The target is a YcgJ family protein from Serratia. Its binding site is a patch of helices and neighbouring loops with both nonpolar and charged side chains, and the binder is a nanobody (VHH) of 112 residues. Everything said here about structures and binding comes from computation, not measurement.

Target sequence: MSTRQWISRAGWRRGCLFFCVALGVTGAAAAANETALFFPDETPHVVCDATAGFCADAQGISFGLTALYLGAPAQDALLSRLAQAPMGALKRFTLSNGALCDSRLSACFTDASAQQRDVTLTRRLFGE

Starting nanobody sequence: EVQLVESGGGLVQAGGSLRLSCVASGIILGLHANAWYRQPPGNERDWVATIFETKAVYADSVKGRFTVSRDNAKNTLYLQMNSLEPEDTATYYCWDMQKDIWGQGTLVTVSS

Predicted starting complex, target first:
Amino acid sequence: MSTRQWISRAGWRRGCLFFCVALGVTGAAAAANETALFFPDETPHVVCDATAGFCADAQGISFGLTALYLGAPAQDALLSRLAQAPMGALKRFTLSNGALCDSRLSACFTDASAQQRDVTLTRRLFGE
Amino acid sequence: EVQLVESGGGLVQAGGSLRLSCVASGIILGLHANAWYRQPPGNERDWVATIFETKAVYADSVKGRFTVSRDNAKNTLYLQMNSLEPEDTATYYCWDMQKDIWGQGTLVTVSS
């Protein structure tokens, strides 16, 4: 006769916990976010940043390209964020990797200090 | 040559309406933002409204009274101004984001 003292052991994972940890499942989502910055093949000189929520070209942030590559919800969110800000932010913008791009200078920099030019990003976005 | 030319300004009494036009040549409006700004006499240039595709945002001082629109067939940006007030007296400029250029402006005078 077996007793099913599964009890305790079962400690009710809990079952879940097990996955509960499932919270960590965000790992997969995080991995997806790691590729947030991309350059559409069919549209040269465009950068898209799914984390920052916009696409830009050589002239600056583009609401049309944002809707095209990131979707209408991203475009709506972008418009709401800019509704109370000067439109000058459309020409000078920061990417989620920390790079700062400025369409008036036709250049990107490795960070907001603008002391070191990002040659690769500058070439891809502005085409030298 | 890329050029923006504003027109439609003039003298109007308070409570009146005007429609401003901005005709672009050498560039096709549509991919990026276009905006209206105004410079009251003796003051700095102030933002009025921005349009991108079919969406627009407005400064609080003009919301509900002004409407920005764009006619792609005529390559023209418009500003419809209703319920004008003396504080709306200014030179109005259009701006194009693609080329980062301004027109020469059109004067609007609102008399009480």

Residues are numbered sequentially along each chain, not by an antibody scheme. In the starting model, the binder's CDR1 loop meets target Asp57, Gln59 and Ser62. CDR2 contacts target Phe63, Gln75, Asp76, Leu79 and Ala83, while CDR3 reaches target Gly60, Ile61, Leu90, Lys91 and Arg104. Each candidate is made from and compared with the baseline, the best design so far.

## Candidate 1: F52Y

F52Y, in CDR2, is predicted to impair binding. Binder Phe52 packs against target Phe63, whereas the tyrosine variant has no reliable bound model. The added hydroxyl may be hard to accommodate at a nonpolar contact. The starting design remains the baseline.

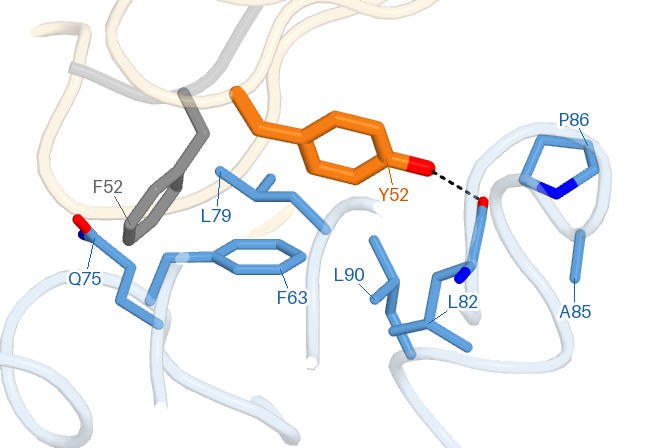
F52Y near target Phe63, Gln75 and Leu79, with the old side chain in gray, the new one in orange and target residues in blue. Only one of the repeated predictions is pictured each time, with dashes for its possible hydrogen bonds; some don't hold up in repeat predictions, and the text doesn't count them.

## Candidate 2: H32Y

H32Y, in CDR1, leaves predicted binding essentially unchanged. Like histidine, tyrosine hydrogen-bonds to target Asp57 and rests against Gln59, though it loses Ser62. New contacts elsewhere, with target Phe63, Leu90 and Lys91, bring no net benefit. Either polar ring seems to serve, and His32 stays.

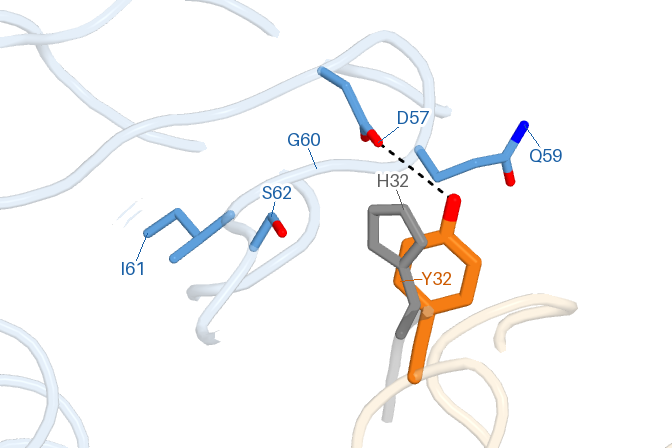
H32Y beside target Asp57, Gln59 and Ser62.

## Candidate 3: A33V/D100E

A33V/D100E, in CDR1 and CDR3, gives a large predicted gain. Binder Ala33 only grazed target Leu90, but the larger valine packs against target Phe63. Binder Glu100 keeps aspartate's salt bridge to target Arg104, trades packing on Lys91 for Met87, and hydrogen-bonds to the Gly88 backbone.

The pose also shifts. Binder Trp47 and Thr50 gain hydrogen bonds to the backbone of target Ala83, while binder His32 leaves target Asp57 and Gln59, and binder Lys55 leaves target Leu79. Extra nonpolar bulk and a longer acidic side chain could both help, but their effects cannot be separated. Both edits enter the baseline.

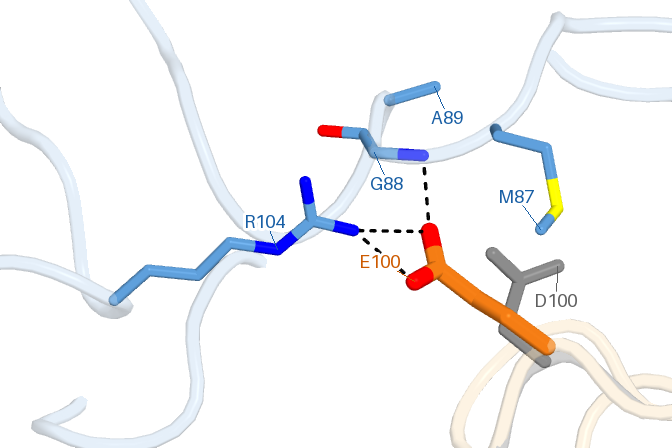
D100E near target Met87, Gly88 and Arg104, with the old binder laid onto the new pose.

## Candidate 4: T50W

The predicted effect of T50W, in CDR2, is negative. Tryptophan extends packing from target Ala83 to Phe63 and Leu82, but binder residues 50 and 47 both lose their hydrogen bonds to the Ala83 backbone. Contacts around target Met87 also rearrange. The broader packing apparently does not repay the lost bonds, and Thr50 stays.

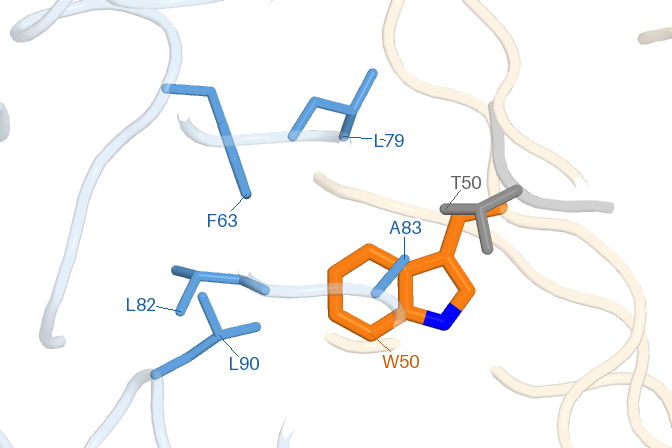
T50W among target Phe63, Leu82 and Ala83.

## Candidate 5: T50M

T50M brings a large predicted loss and is dropped. Binder Thr50 both touches and hydrogen-bonds to target Ala83, while the methionine variant cannot be placed with confidence. Methionine has no hydroxyl to offer the backbone, which may contribute.

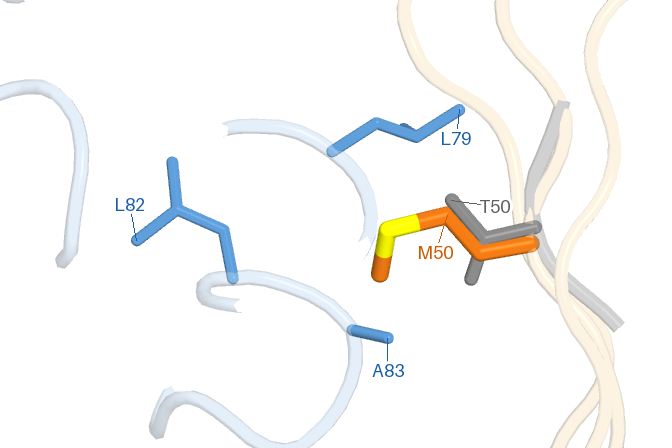
T50M near target Leu79, Leu82 and Ala83.

## Candidate 6: V33T/M97V

V33T/M97V, in CDR1 and CDR3, is predicted to impair binding severely. In the baseline, binder Val33 packs on target Phe63 and binder Met97 on target Leu90; the variant yields no dependable pose. Threonine adds polarity to one nonpolar contact and valine shortens the other, so either could be responsible. Neither is kept.

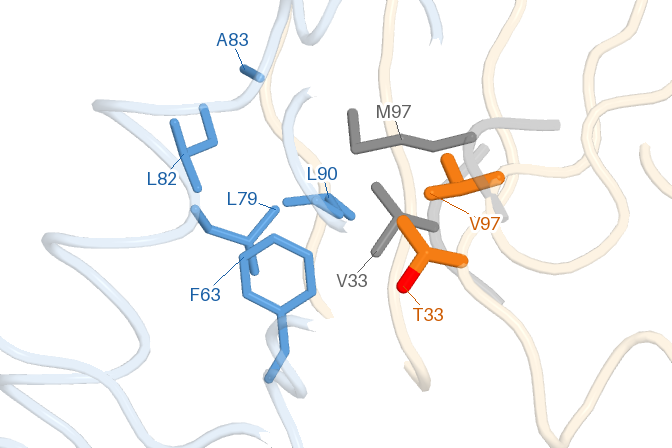
M97V and V33T near target Phe63 and Leu90.

## Candidate 7: F52N/V57F

For F52N/V57F, both in CDR2, the predicted effect is strongly negative. Binder Phe52 now lies against target Phe63, Gln75 and Leu79, and binder Val57 lightly brushes target Leu79, Ser80 and Ala83. The variant's placement is uncertain. Removing one ring may leave a gap and adding another may crowd the helix. The baseline stands.

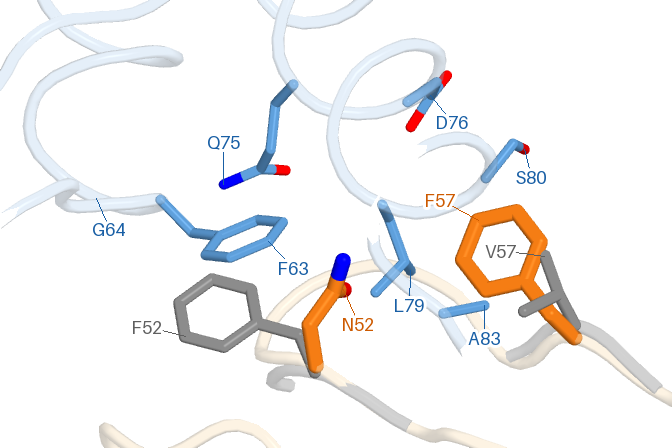
F52N and V57F near target Phe63, Leu79 and Ala83, with the variant laid onto the earlier design's pose.

## Candidate 8: T50K

T50K produces a large predicted loss, so Thr50 is retained. No credible complex emerges to replace threonine's contacts with target Ala83. Lysine can donate hydrogen bonds, but its long, charged side chain probably cannot stand in for a short hydroxyl-bearing one.

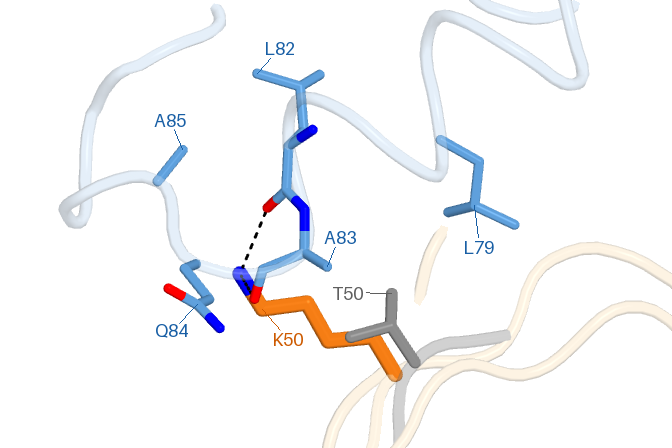
T50K near target Leu82, Ala83 and Gln84.

## Candidate 9: F52L/E100V

F52L/E100V, in CDR2 and CDR3, is predicted to impair binding greatly. Binder Leu52 retains the contacts with target Phe63, Gln75 and Leu79. Binder Val100 still touches target Met87 but cannot form the Arg104 salt bridge or the Gly88 hydrogen bond. These polar losses are a plausible cause, although leucine may also pack less well than phenylalanine. Both edits are discarded.

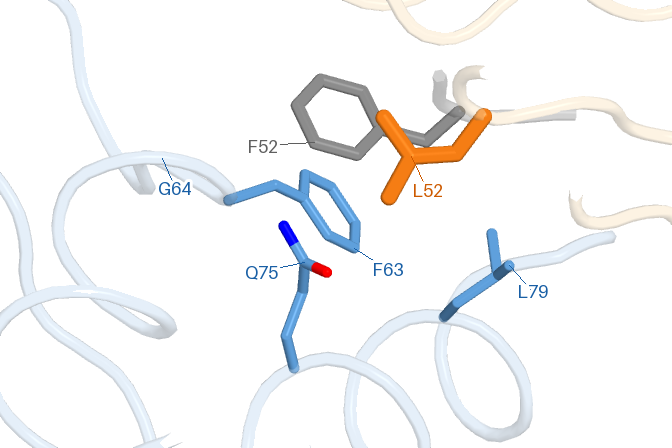
F52L beside target Phe63, Gln75 and Leu79.

## Candidate 10: Q98N

Q98N, in CDR3, is predicted to improve binding. Asparagine keeps glutamine's packing against target Leu90, and the residue gains a backbone hydrogen bond to target Lys91. The shorter side chain may let the loop settle closer to the target. Asn98 joins the baseline.

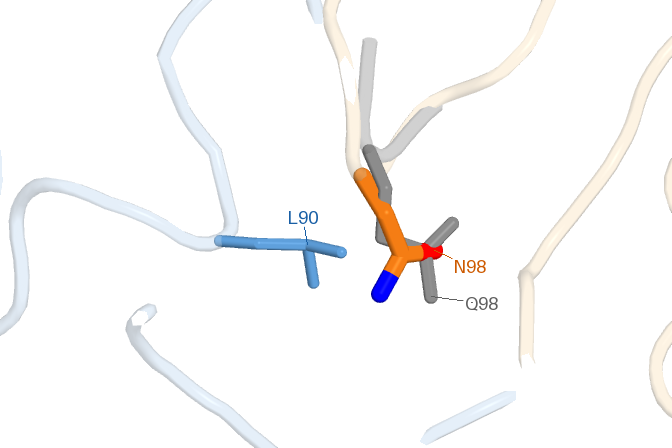
Q98N beside target Leu90.

## Candidate 11: V33L

V33L, in CDR1, results in a predicted loss. Both side chains pack against target Phe63, so the contacts do not explain the difference. Valine's more compact shape may simply fit better, and it is kept.

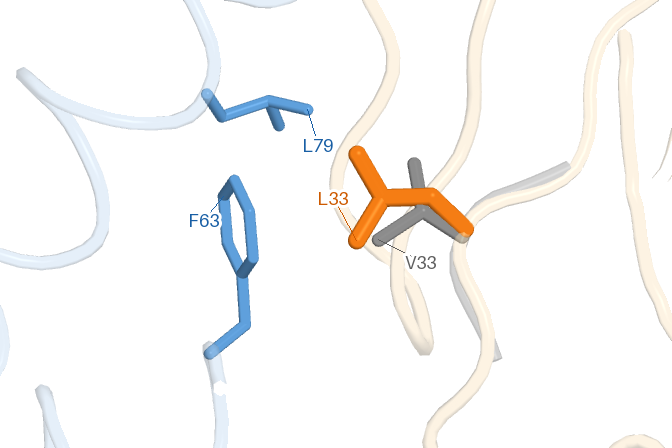
V33L near target Phe63 and Leu79.

## Candidate 12: F52I/M97Q

The predicted effect of F52I/M97Q, in CDR2 and CDR3, is strongly negative. The variant has no trustworthy pose. It removes the binder's ring from target Phe63, Gln75 and Leu79 and substitutes a polar amide for the methionine on target Leu90. Either change could weaken nonpolar packing, and neither is carried forward.

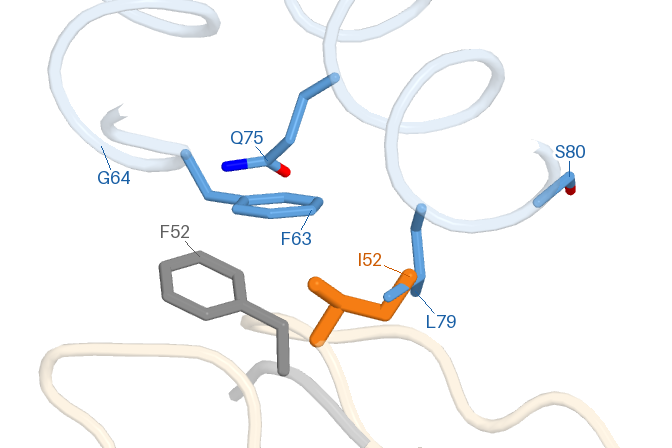
F52I near target Phe63, Gln75 and Leu79, with the variant laid onto the earlier design's pose.

## Candidate 13: N34M/M97R

N34M/M97R, in CDR1 and CDR3, gives a large predicted loss. Binder residue 34 has no consistent target contact before or after. Binder Arg97 still packs on target Leu90, adds packing on Ala85, and hydrogen-bonds to the backbones of Ala85 and Pro86. Burying a charge may cost more than these bonds return, or Met34 may disturb the nanobody itself. The baseline is unchanged.

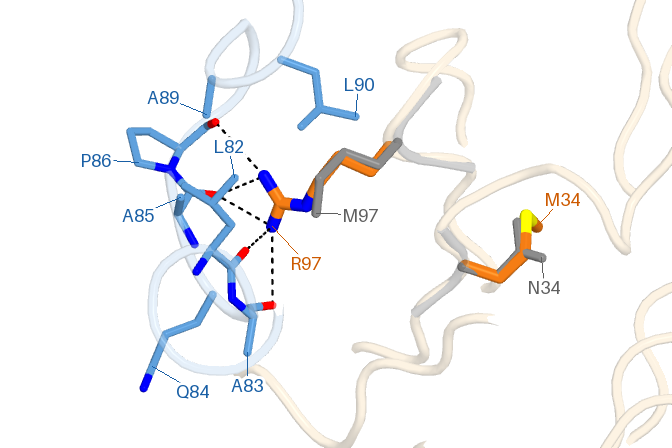
M97R and N34M, shown with target Ala85, Pro86 and Leu90.

## Candidate 14: F52N

F52N alone is predicted to impair binding sharply. Asparagine keeps only target Leu79, losing Phe63 and Gln75, and a hydrogen bond to target Gln75 passes from binder Lys55 to Thr54. This edit is thus enough for a large loss without V57F, probably because a small amide cannot cover the surface that the ring does. Phe52 stays.

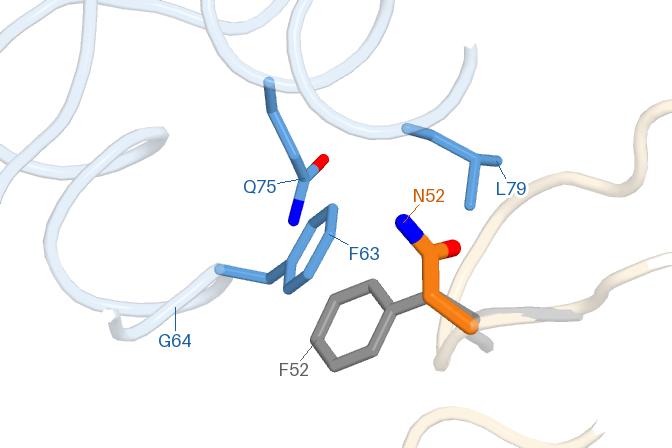
F52N near target Phe63, Gln75 and Leu79.

## Candidate 15: V33A/T50Y

V33A/T50Y, in CDR1 and CDR2, has a strongly negative predicted effect and is set aside. No well-defined pose results. Returning to alanine trims the side chain that meets target Phe63, while tyrosine puts a bulky ring where threonine bonded to target Ala83. The loss fits the other edits at position 50, but V33A may share in it.

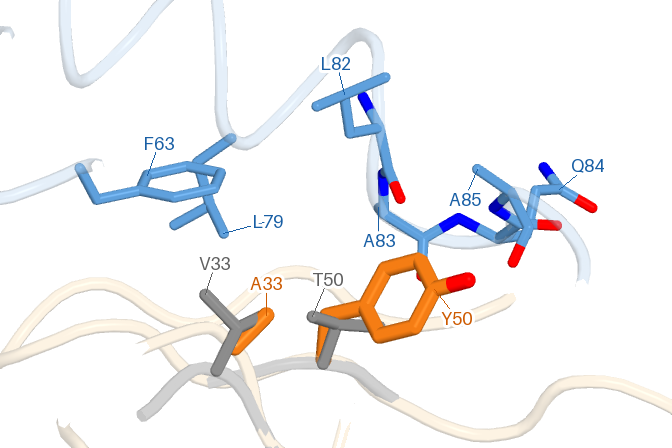
T50Y and V33A near target Phe63 and Ala83, with the variant laid onto the earlier design's pose.

## Candidate 16: W95M

W95M, at the base of CDR3, yields a predicted gain. Methionine preserves tryptophan's contact with target Met87, and binder Trp102, in the framework, now packs there too. A slimmer, flexible side chain may leave room for both to meet Met87. The edit is adopted.

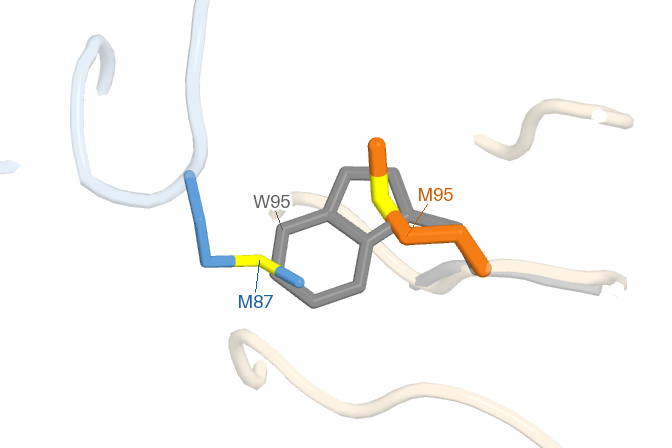
W95M beside target Met87.

## What the target wants from a binder

Candidate 16 is the best design overall, carrying A33V/W95M/Q98N/D100E. Its modelled interface is confident, and its predicted binding is far better than that of the starting design.

Final nanobody sequence: EVQLVESGGGLVQAGGSLRLSCVASGIILGLHVNAWYRQPPGNERDWVATIFETKAVYADSVKGRFTVSRDNAKNTLYLQMNSLEPEDTATYYCMDMNKEIWGQGTLVTVSS

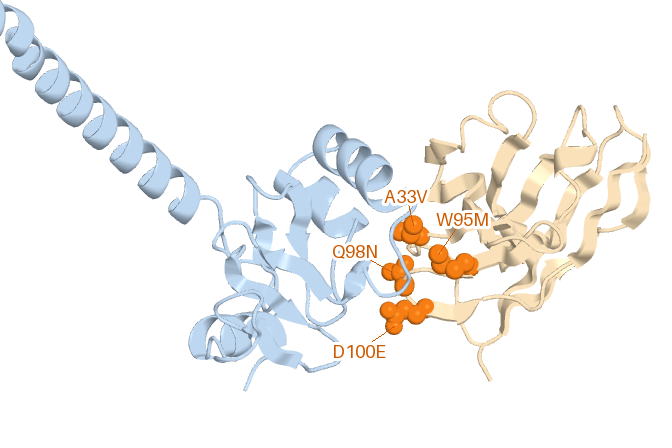
The whole final complex, with the target in pale blue, the binder in pale orange and side chains that differ from the start as orange spheres.

On the target's helices, the predictions favor closely fitted nonpolar side chains: binder Val33 on target Phe63, binder Phe52 across target Phe63, Gln75 and Leu79, and binder Met97 on target Leu90. The evidence for Met97 is less direct, as it was changed only in paired edits. Target Ala83 appears to suit a small hydrogen-bond donor, binder Thr50, supported by binder Trp47 and Val57. Binder Lys55 supplies a salt bridge to target Asp76.

At the target's loops, the predictions favor binder Met95 and Trp102 against target Met87, and a long acidic side chain, binder Glu100, reaching target Arg104 and the Gly88 backbone. Asparagine is preferred to glutamine at binder position 98, although its contacts are not prominent in the final model.

The predictions argue against long or bulky residues at binder position 50, polar replacements for Phe52, and leucine at 33. With less certainty, they also disfavor polar or charged residues at 97 and loss of the acid at 100. Added contacts alone do not ensure a predicted gain, particularly when they displace hydrogen bonds to the target's backbone.